Researcher: The target is a methylated-DNA--[protein]-cysteine S-methyltransferase from Gammaproteobacteria, and the starting design is a 63-residue minibinder.

Target: MFYKAIIQTPLGKLGISTTCQLLTQLDFLTDDKALIQPNEEVLYDIVNQLNQYFKHPSFQFNISYQLQGTPFQKRVWQTLSKIPIQKTVSYGTLAKKLNTGARAIGNACRANPLPILIPCHRVVAQKNLGGYKGKEISIKKWLLNHESYSTVF

Starting design: QKELTDEEEERGFKFFVKYSKLHLDEVLATGSLESLREYLRRAAEKSPEAKAALDFYLAVMAQ

The predicted pose of the binder on its target:
Amino acid sequence: MFYKAIIQTPLGKLGISTTCQLLTQLDFLTDDKALIQPNEEVLYDIVNQLNQYFKHPSFQFNISYQLQGTPFQKRVWQTLSKIPIQKTVSYGTLAKKLNTGARAIGNACRANPLPILIPCHRVVAQKNLGGYKGKEISIKKWLLNHESYSTVF
Amino acid sequence: QKELTDEEEERGFKFFVKYSKLHLDEVLATGSLESLREYLRRAAEKSPEAKAALDFYLAVMAQ
């Protein structure tokens, strides 16, 4: 993946891709990636808004983006974008809403090209955030904690 | 790198969240986690919470 910028966040390095002044990809990267400073106005704006979100979890993004994916993926991502801060939705609830299965919702969430901005971290399993471990679930848990004013975890 | 038990990972995560938020301004201003990592390394000698956060960071987030 080609990144126009790579910035440091509390969650590690985040790669940023744009096409024609539109945000197309955010990726959590391994620590071995070199930082790449933003060098255009659109990249500065994206980075500033991400930093504002990390400082203030209720910051409302205003970033122009372009989603690339199947019609089903786009329907899922557009639905995720409507989940407000401090609210969560189960995979099963979304599956019912979109007339599909929970596994298909999970697959679309993992394929989310713009994490943080499109809040796939606000989709949770009914029982708990998961029996899964590692960096990916820890990022999800961090984002949920960051957005919660009360200590839910 | 040390593999963490489920309990160690959950406890380490809790304190990692605390410390990463305390050092947030420095991380964003410098573009580096070095201040957080160095703080945790020094604090771990006397703080079980800092030790847990450091172990979690090294095992999970620094991958």

How does it sit?

Modeller: Every structure and binding effect here is inferred by computation, not observed. The binder's first helix makes most of the contacts. Its D6 and E9 meet target K133, while F13, F16, V17, S20 and K21 gather around target W142. Further along, binder L24 rests on target P10 and F54, and L28 on target N51 and K55. The third helix adds V60 and M61 near target K135.

Researcher: How does the candidate D6Y/E9K compare?

Modeller: It is about level by the score, so the start remains the incumbent. Binder D6 loses its salt bridge to target K133, and E9 its packing there and its hydrogen bond to the G134 backbone. Neither replacement finds a steady partner, which suggests these polar contacts are dispensable in the starting design.

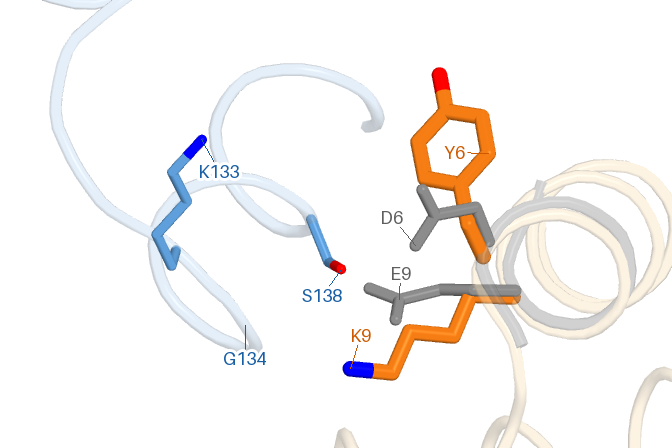
D6Y/E9K near target K133, G134 and S138, with old side chains gray, new ones orange and target residues blue. Each close-up shows one of several predicted models, with close polar atoms joined by dashes; the description keeps to bonds found in a majority of the models.

Researcher: What about L24A/F56Q?

Modeller: That candidate is inferior by the score and has no reliable placement. Alanine has little with which to replace leucine's cover of target P10 and F54. Binder F56 only grazes target S138, but a polar substitute might also disturb the binder's own packing.

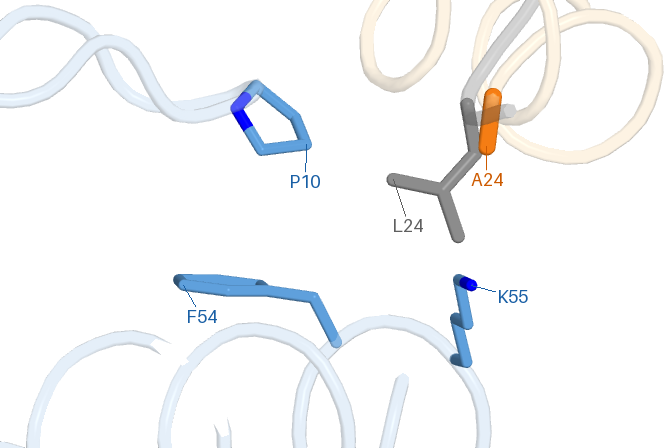
L24A laid onto the earlier pose, beside target P10, F54 and K55.

Researcher: And F13M/F16L?

Modeller: By the score it is inferior, with an uncertain pose. Both binder phenylalanines lie against target W142, and F13 also reaches S138 and K141. The replacements are still hydrophobic, so flat aromatic shape may matter at one or both positions.

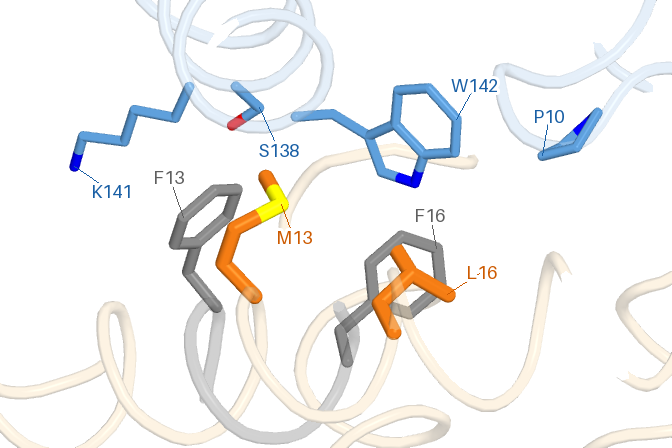
F13M/F16L with target P10, S138, K141 and W142.

Researcher: What happens with E9D/F13H/L28M?

Modeller: It is inferior by the score, and its position on the target is unresolved. Aspartate shortens the reach toward target K133, histidine puts a smaller, polar ring by target W142, and methionine is more flexible against target N51 and K55. Their effects cannot be separated.

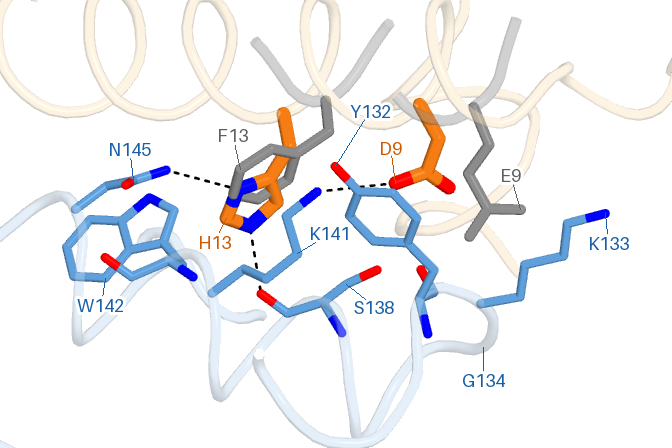
E9D and F13H near target K133, G134, K141 and W142.

Researcher: How does F13R/A62E fare?

Modeller: This candidate is inferior by the score and finds no dependable pose. Arginine would bring positive charge beside target K141, where the binder had a nonpolar ring. Binder A62 only brushes target D31, but glutamate there could also set like charges together.

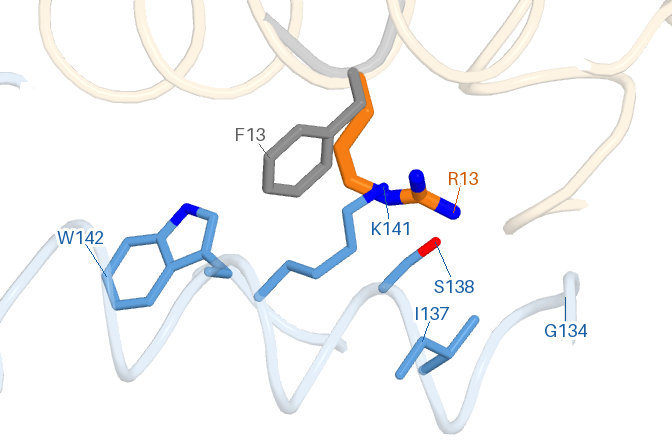
F13R laid onto the earlier pose, near target S138, K141 and W142.

Researcher: What does K21H/H23F do?

Modeller: It is superior by the score and becomes the incumbent. Binder H21 keeps lysine's packing on target W142 and H146, but hydrogen-bonds to H146 instead of N145. A compact polar ring may suit those aromatic neighbours. Position 23 has no steady target contact before or after, though it could share the credit. Elsewhere, binder L28 gains target F54 and Y57 hydrogen-bonds to target D31, while M61 loses its packing on target K135.

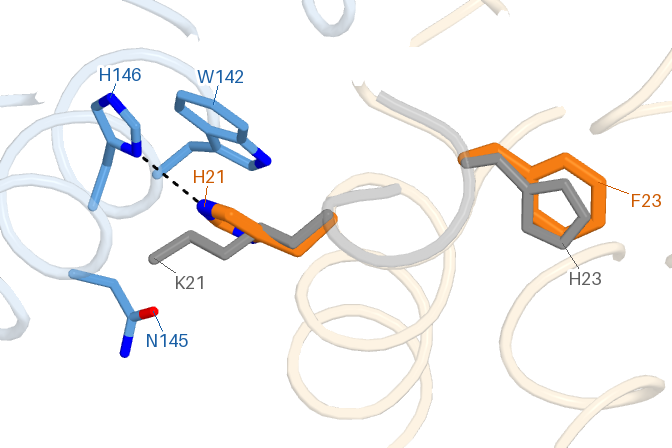
K21H/H23F with target W142, N145 and H146.

Researcher: On that background, what about L24V/M61F/Q63H?

Modeller: It is far inferior by the score, with no trustworthy pose. Valine has less reach toward target P10 and F54, and a rigid ring may fit poorly where binder M61 meets target L11. Binder Q63 has only marginal contacts to lose.

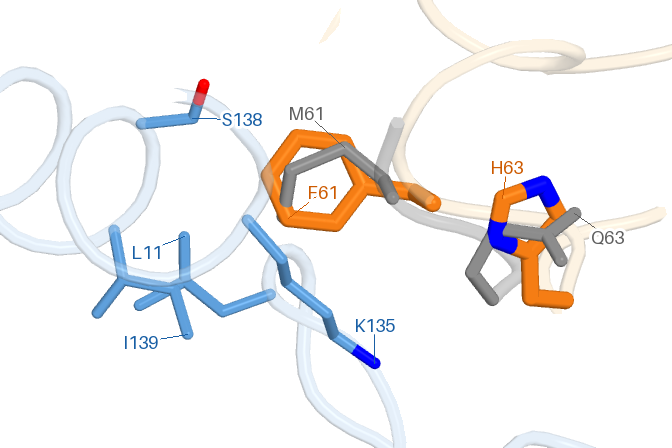
M61F and Q63H near target L11, K135, S138 and I139.

Researcher: And H21V/M61I?

Modeller: By the score this is greatly inferior, and the binder's placement is unclear. Valine cannot make histidine's hydrogen bond to target H146. Isoleucine branches close to the backbone and may not follow methionine's path to target L11. Either could explain the drop.

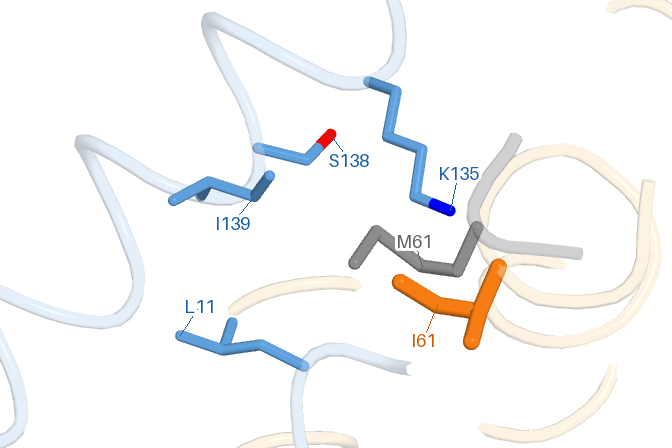
M61I beside target L11, K135, S138 and I139.

Researcher: Where does E9Q/G31T land?

Modeller: It is far inferior by the score, without a settled pose. Glutamine removes the charge beside target K133, though an earlier candidate gave up E9 at no evident cost. Binder G31 hardly meets target Q8 and L35, but its loop may need a backbone shape that threonine resists.

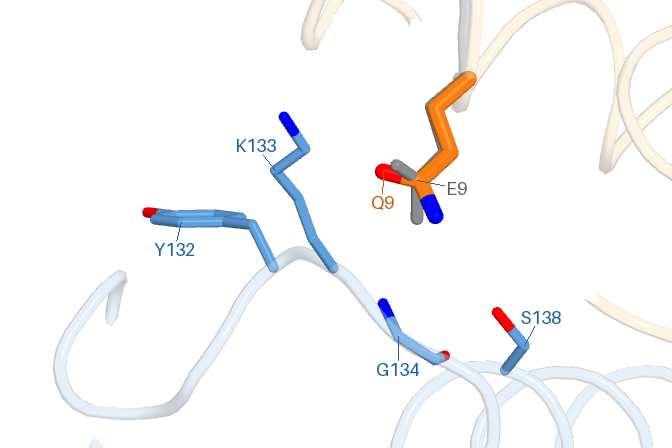
E9Q laid onto the earlier pose, near target Y132, K133 and G134.

Researcher: What comes of F13D/Q63F?

Modeller: The candidate is much inferior by the score and cannot be placed with confidence. Aspartate offers little to replace the ring's packing on target S138, K141 and W142, and charge is costly to bury. That is a plausible cause, although the new bulk at the binder's end may contribute.

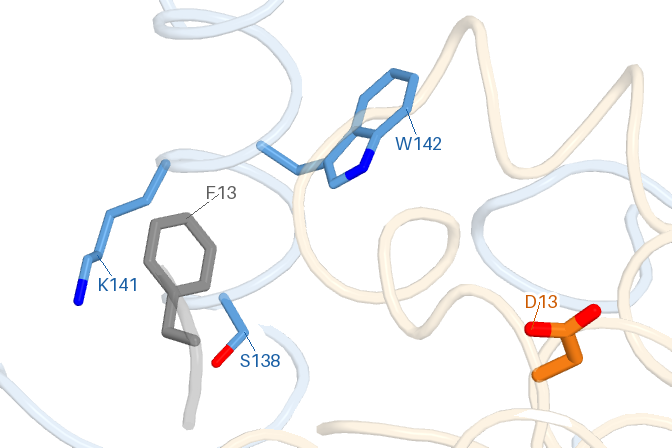
F13D laid onto the earlier pose, with target S138, K141 and W142.

Researcher: How about L24F/M61F?

Modeller: It is inferior by a wide margin on the score, and no convincing pose emerges. Rings replace both the leucine on target P10 and F54 and the methionine on target L11. Either could crowd its site, and this pair cannot show which.

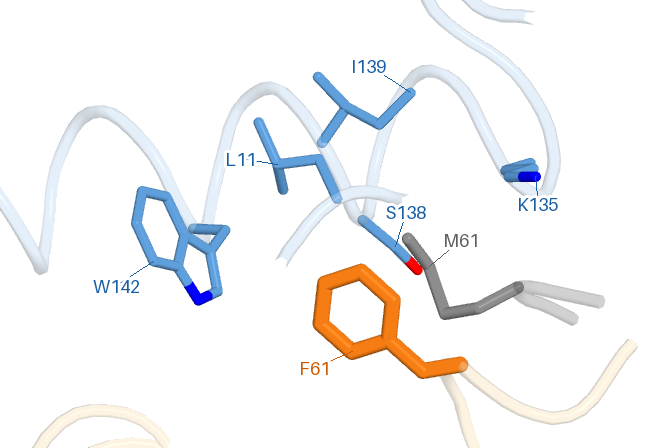
M61F near target L11, K135, I139 and W142.

Researcher: And E9Y/S20V?

Modeller: Far inferior by the score, it also lacks a reliable pose. Valine has no hydroxyl to continue binder S20's hydrogen bond with target W142, and it is less comfortable in a helix. Tyrosine meanwhile puts a bulky ring where glutamate met target K133 and G134.

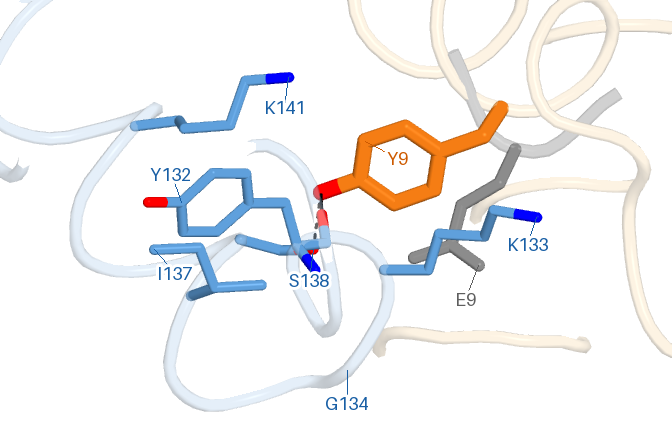
E9Y near target Y132, K133, G134 and K141.

Researcher: What is the result for E10R/L28F/Q63S?

Modeller: It is far inferior by the score, with the binding position left in doubt. Binder E10 forms a salt bridge with target K141 in the incumbent, and arginine could turn that attraction into repulsion. Phenylalanine also enlarges the side chain against target N51, F54 and K55, while serine replaces a residue that scarcely makes contact.

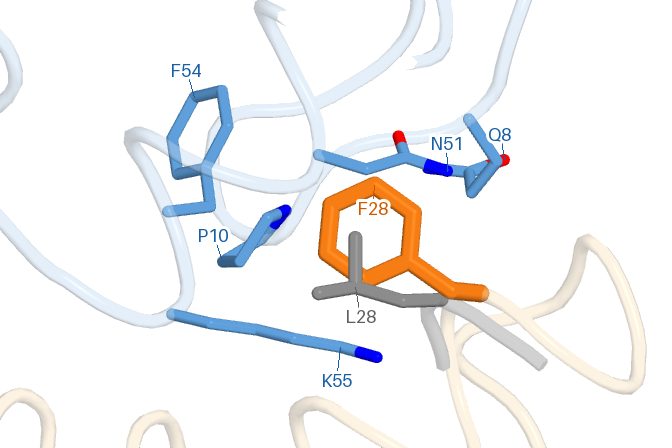
L28F with target P10, N51, F54 and K55.

Researcher: What about L22K/L28F/R37A?

Modeller: This candidate is far superior by the score and takes over as incumbent. The changed residues' contacts do not explain why. Position 22 has no steady target partner either way, position 37 still just skims target D31, and F28 keeps target N51 and K55 but loses F54.

The interface shifts elsewhere, however. Binder S20 gains packing on target P10, F23 on Q8, and F56 on S138. Lost are binder E10's salt bridge, L33's contact with target Q8 and V60's with target K135. The changes may act indirectly, through how the helices sit.

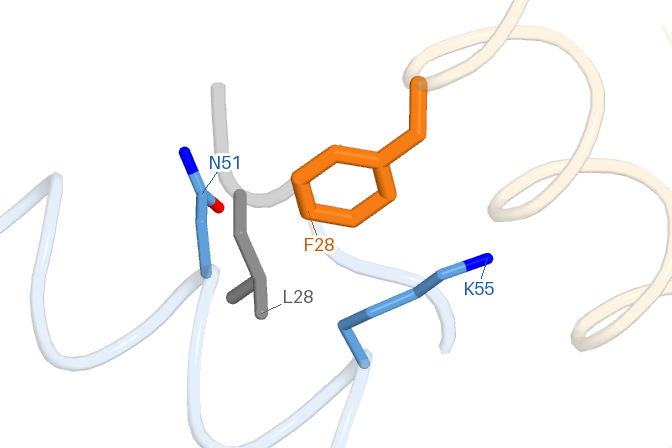
L28F beside target N51 and K55, with the old binder laid onto the new pose.

Researcher: From there, how does F23Y/F28Q/V60L do?

Modeller: By the score it is far inferior. Binder Y23 still packs on target Q8, but Q28 keeps only target K55, losing N51. Binder L60 meets target K135 and S138 where valine met G134, and M61 loses target I139. New contacts from binder V17 and Q63 apparently do not compensate. A polar residue at 28 or crowding at 60 could be responsible.

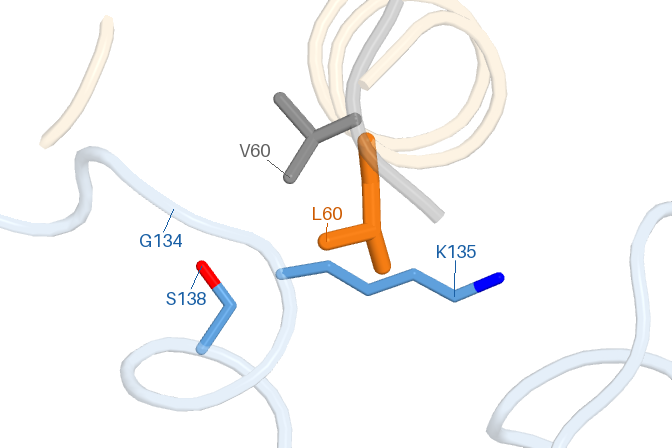
V60L near target G134, K135 and S138.

Researcher: And F56N/A62L?

Modeller: It is greatly inferior by the score, with no credible placement. Asparagine removes the ring that now packs on target S138. Binder A62 lies against target D31 and shares a backbone hydrogen bond with it, a close approach that leucine might obstruct.

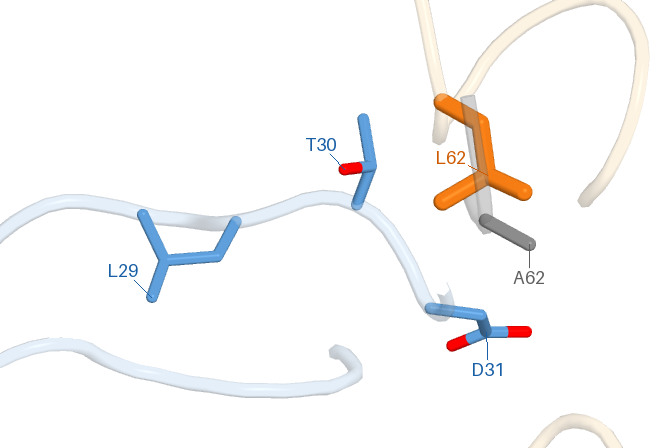
A62L beside target L29, T30 and D31.

Researcher: What does S20V/Q63I give?

Modeller: A candidate far inferior by the score, whose pose is uncertain. Binder S20 both packs on target P10 and hydrogen-bonds to W142, and valine cannot supply that bond. Binder Q63 bonds to target K135 through its backbone, which isoleucine could in principle preserve. Suspicion falls on S20V, though it is never tried alone.

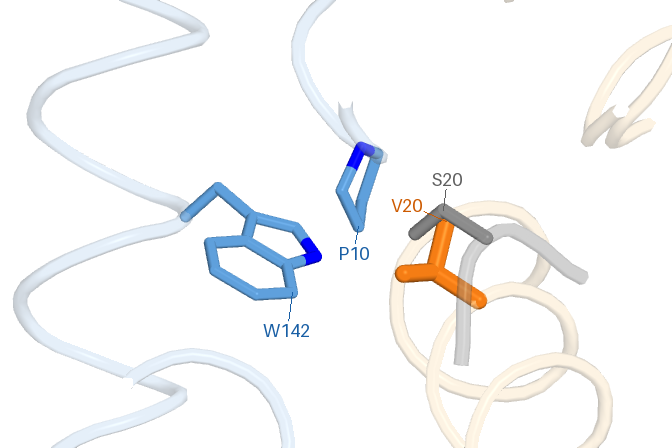
S20V with target P10 and W142.

Researcher: How does F16T/A62V compare?

Modeller: It proves much inferior by the score. Binder T16 has no steady contact where phenylalanine packed on target W142, and V62 touches target D31 without the backbone hydrogen bond. Binder H21 also slips off W142, and F23 off target Q8. New contacts appear, including binder S20 packing on W142, but seem not to make up for these losses.

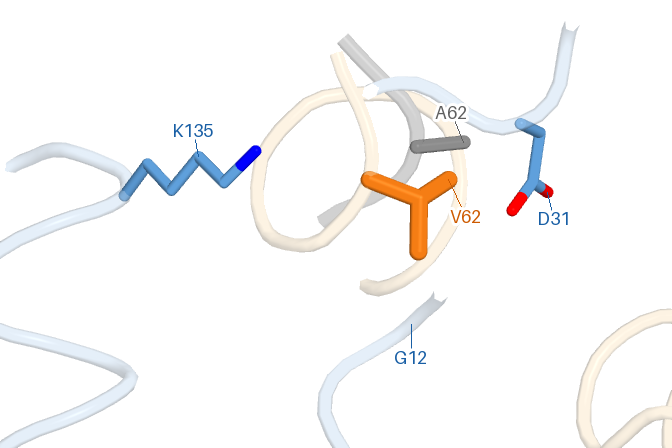
A62V near target G12, D31 and K135.

Researcher: And L24F/F28L?

Modeller: This is superior by the score and becomes the incumbent. Binder F24 keeps leucine's contacts with target P10 and F54 and extends to T9, N51 and K55. The restored L28 holds N51 and K55 as phenylalanine did, and binder V27 gains target Q8. The ring plausibly fills this patch better from position 24, with a smaller neighbour leaving room. The earlier L24F/M61F result may therefore reflect M61F or the different background.

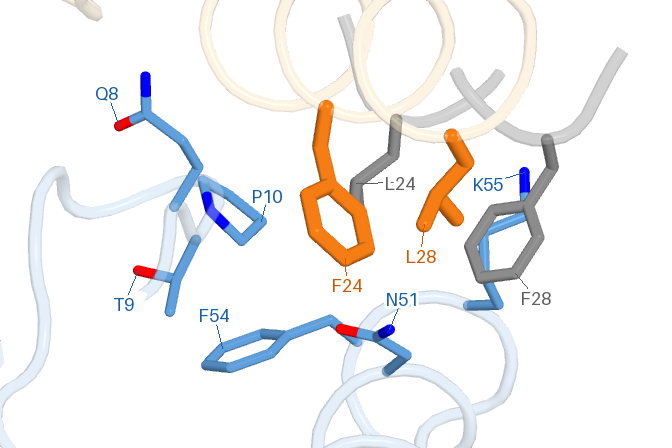
L24F/F28L with target T9, P10, N51, F54 and K55.

Researcher: Which design is best overall?

Modeller: That incumbent, which carries K21H/L22K/H23F/L24F/R37A. It is far superior to the start by the score, and its interface is predicted with confidence.

Final design: QKELTDEEEERGFKFFVKYSHKFFDEVLATGSLESLAEYLRRAAEKSPEAKAALDFYLAVMAQ

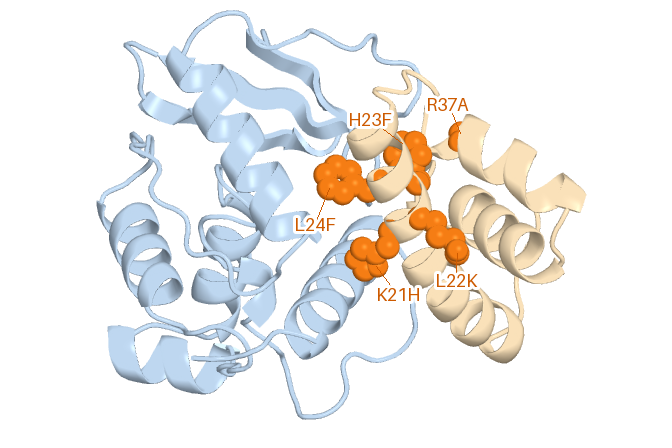
The whole final complex, target pale blue and binder pale orange, with side chains that differ from the start as orange spheres.

Researcher: What does this target want from a binder?

Modeller: The predictions favor a helix covering two patches, though changes always came in groups, so single-position preferences are inferences. Around target W142, they favor aromatic rings at binder 13 and 16, a small hydrogen-bonding serine at 20, and histidine at 21. Around target P10 and F54, they favor phenylalanine at binder 24 beside leucine at 28, with F23 and V27 against target Q8.

The third helix supports this with F56 on target Y132 and S138 and a flexible M61 on target I139, followed by a small residue at 62. At the edges, binder E9 and D25 form salt bridges with target K133 and K55, although E9 seems dispensable at the start. Binder K22 and A37 belong to the favored design for reasons the contacts leave open.

The predictions argue against replacing the rings at binder 13, 16 or 56, shrinking 24, putting valine at 20 or 21, placing rigid or branched side chains at 61, and enlarging 62.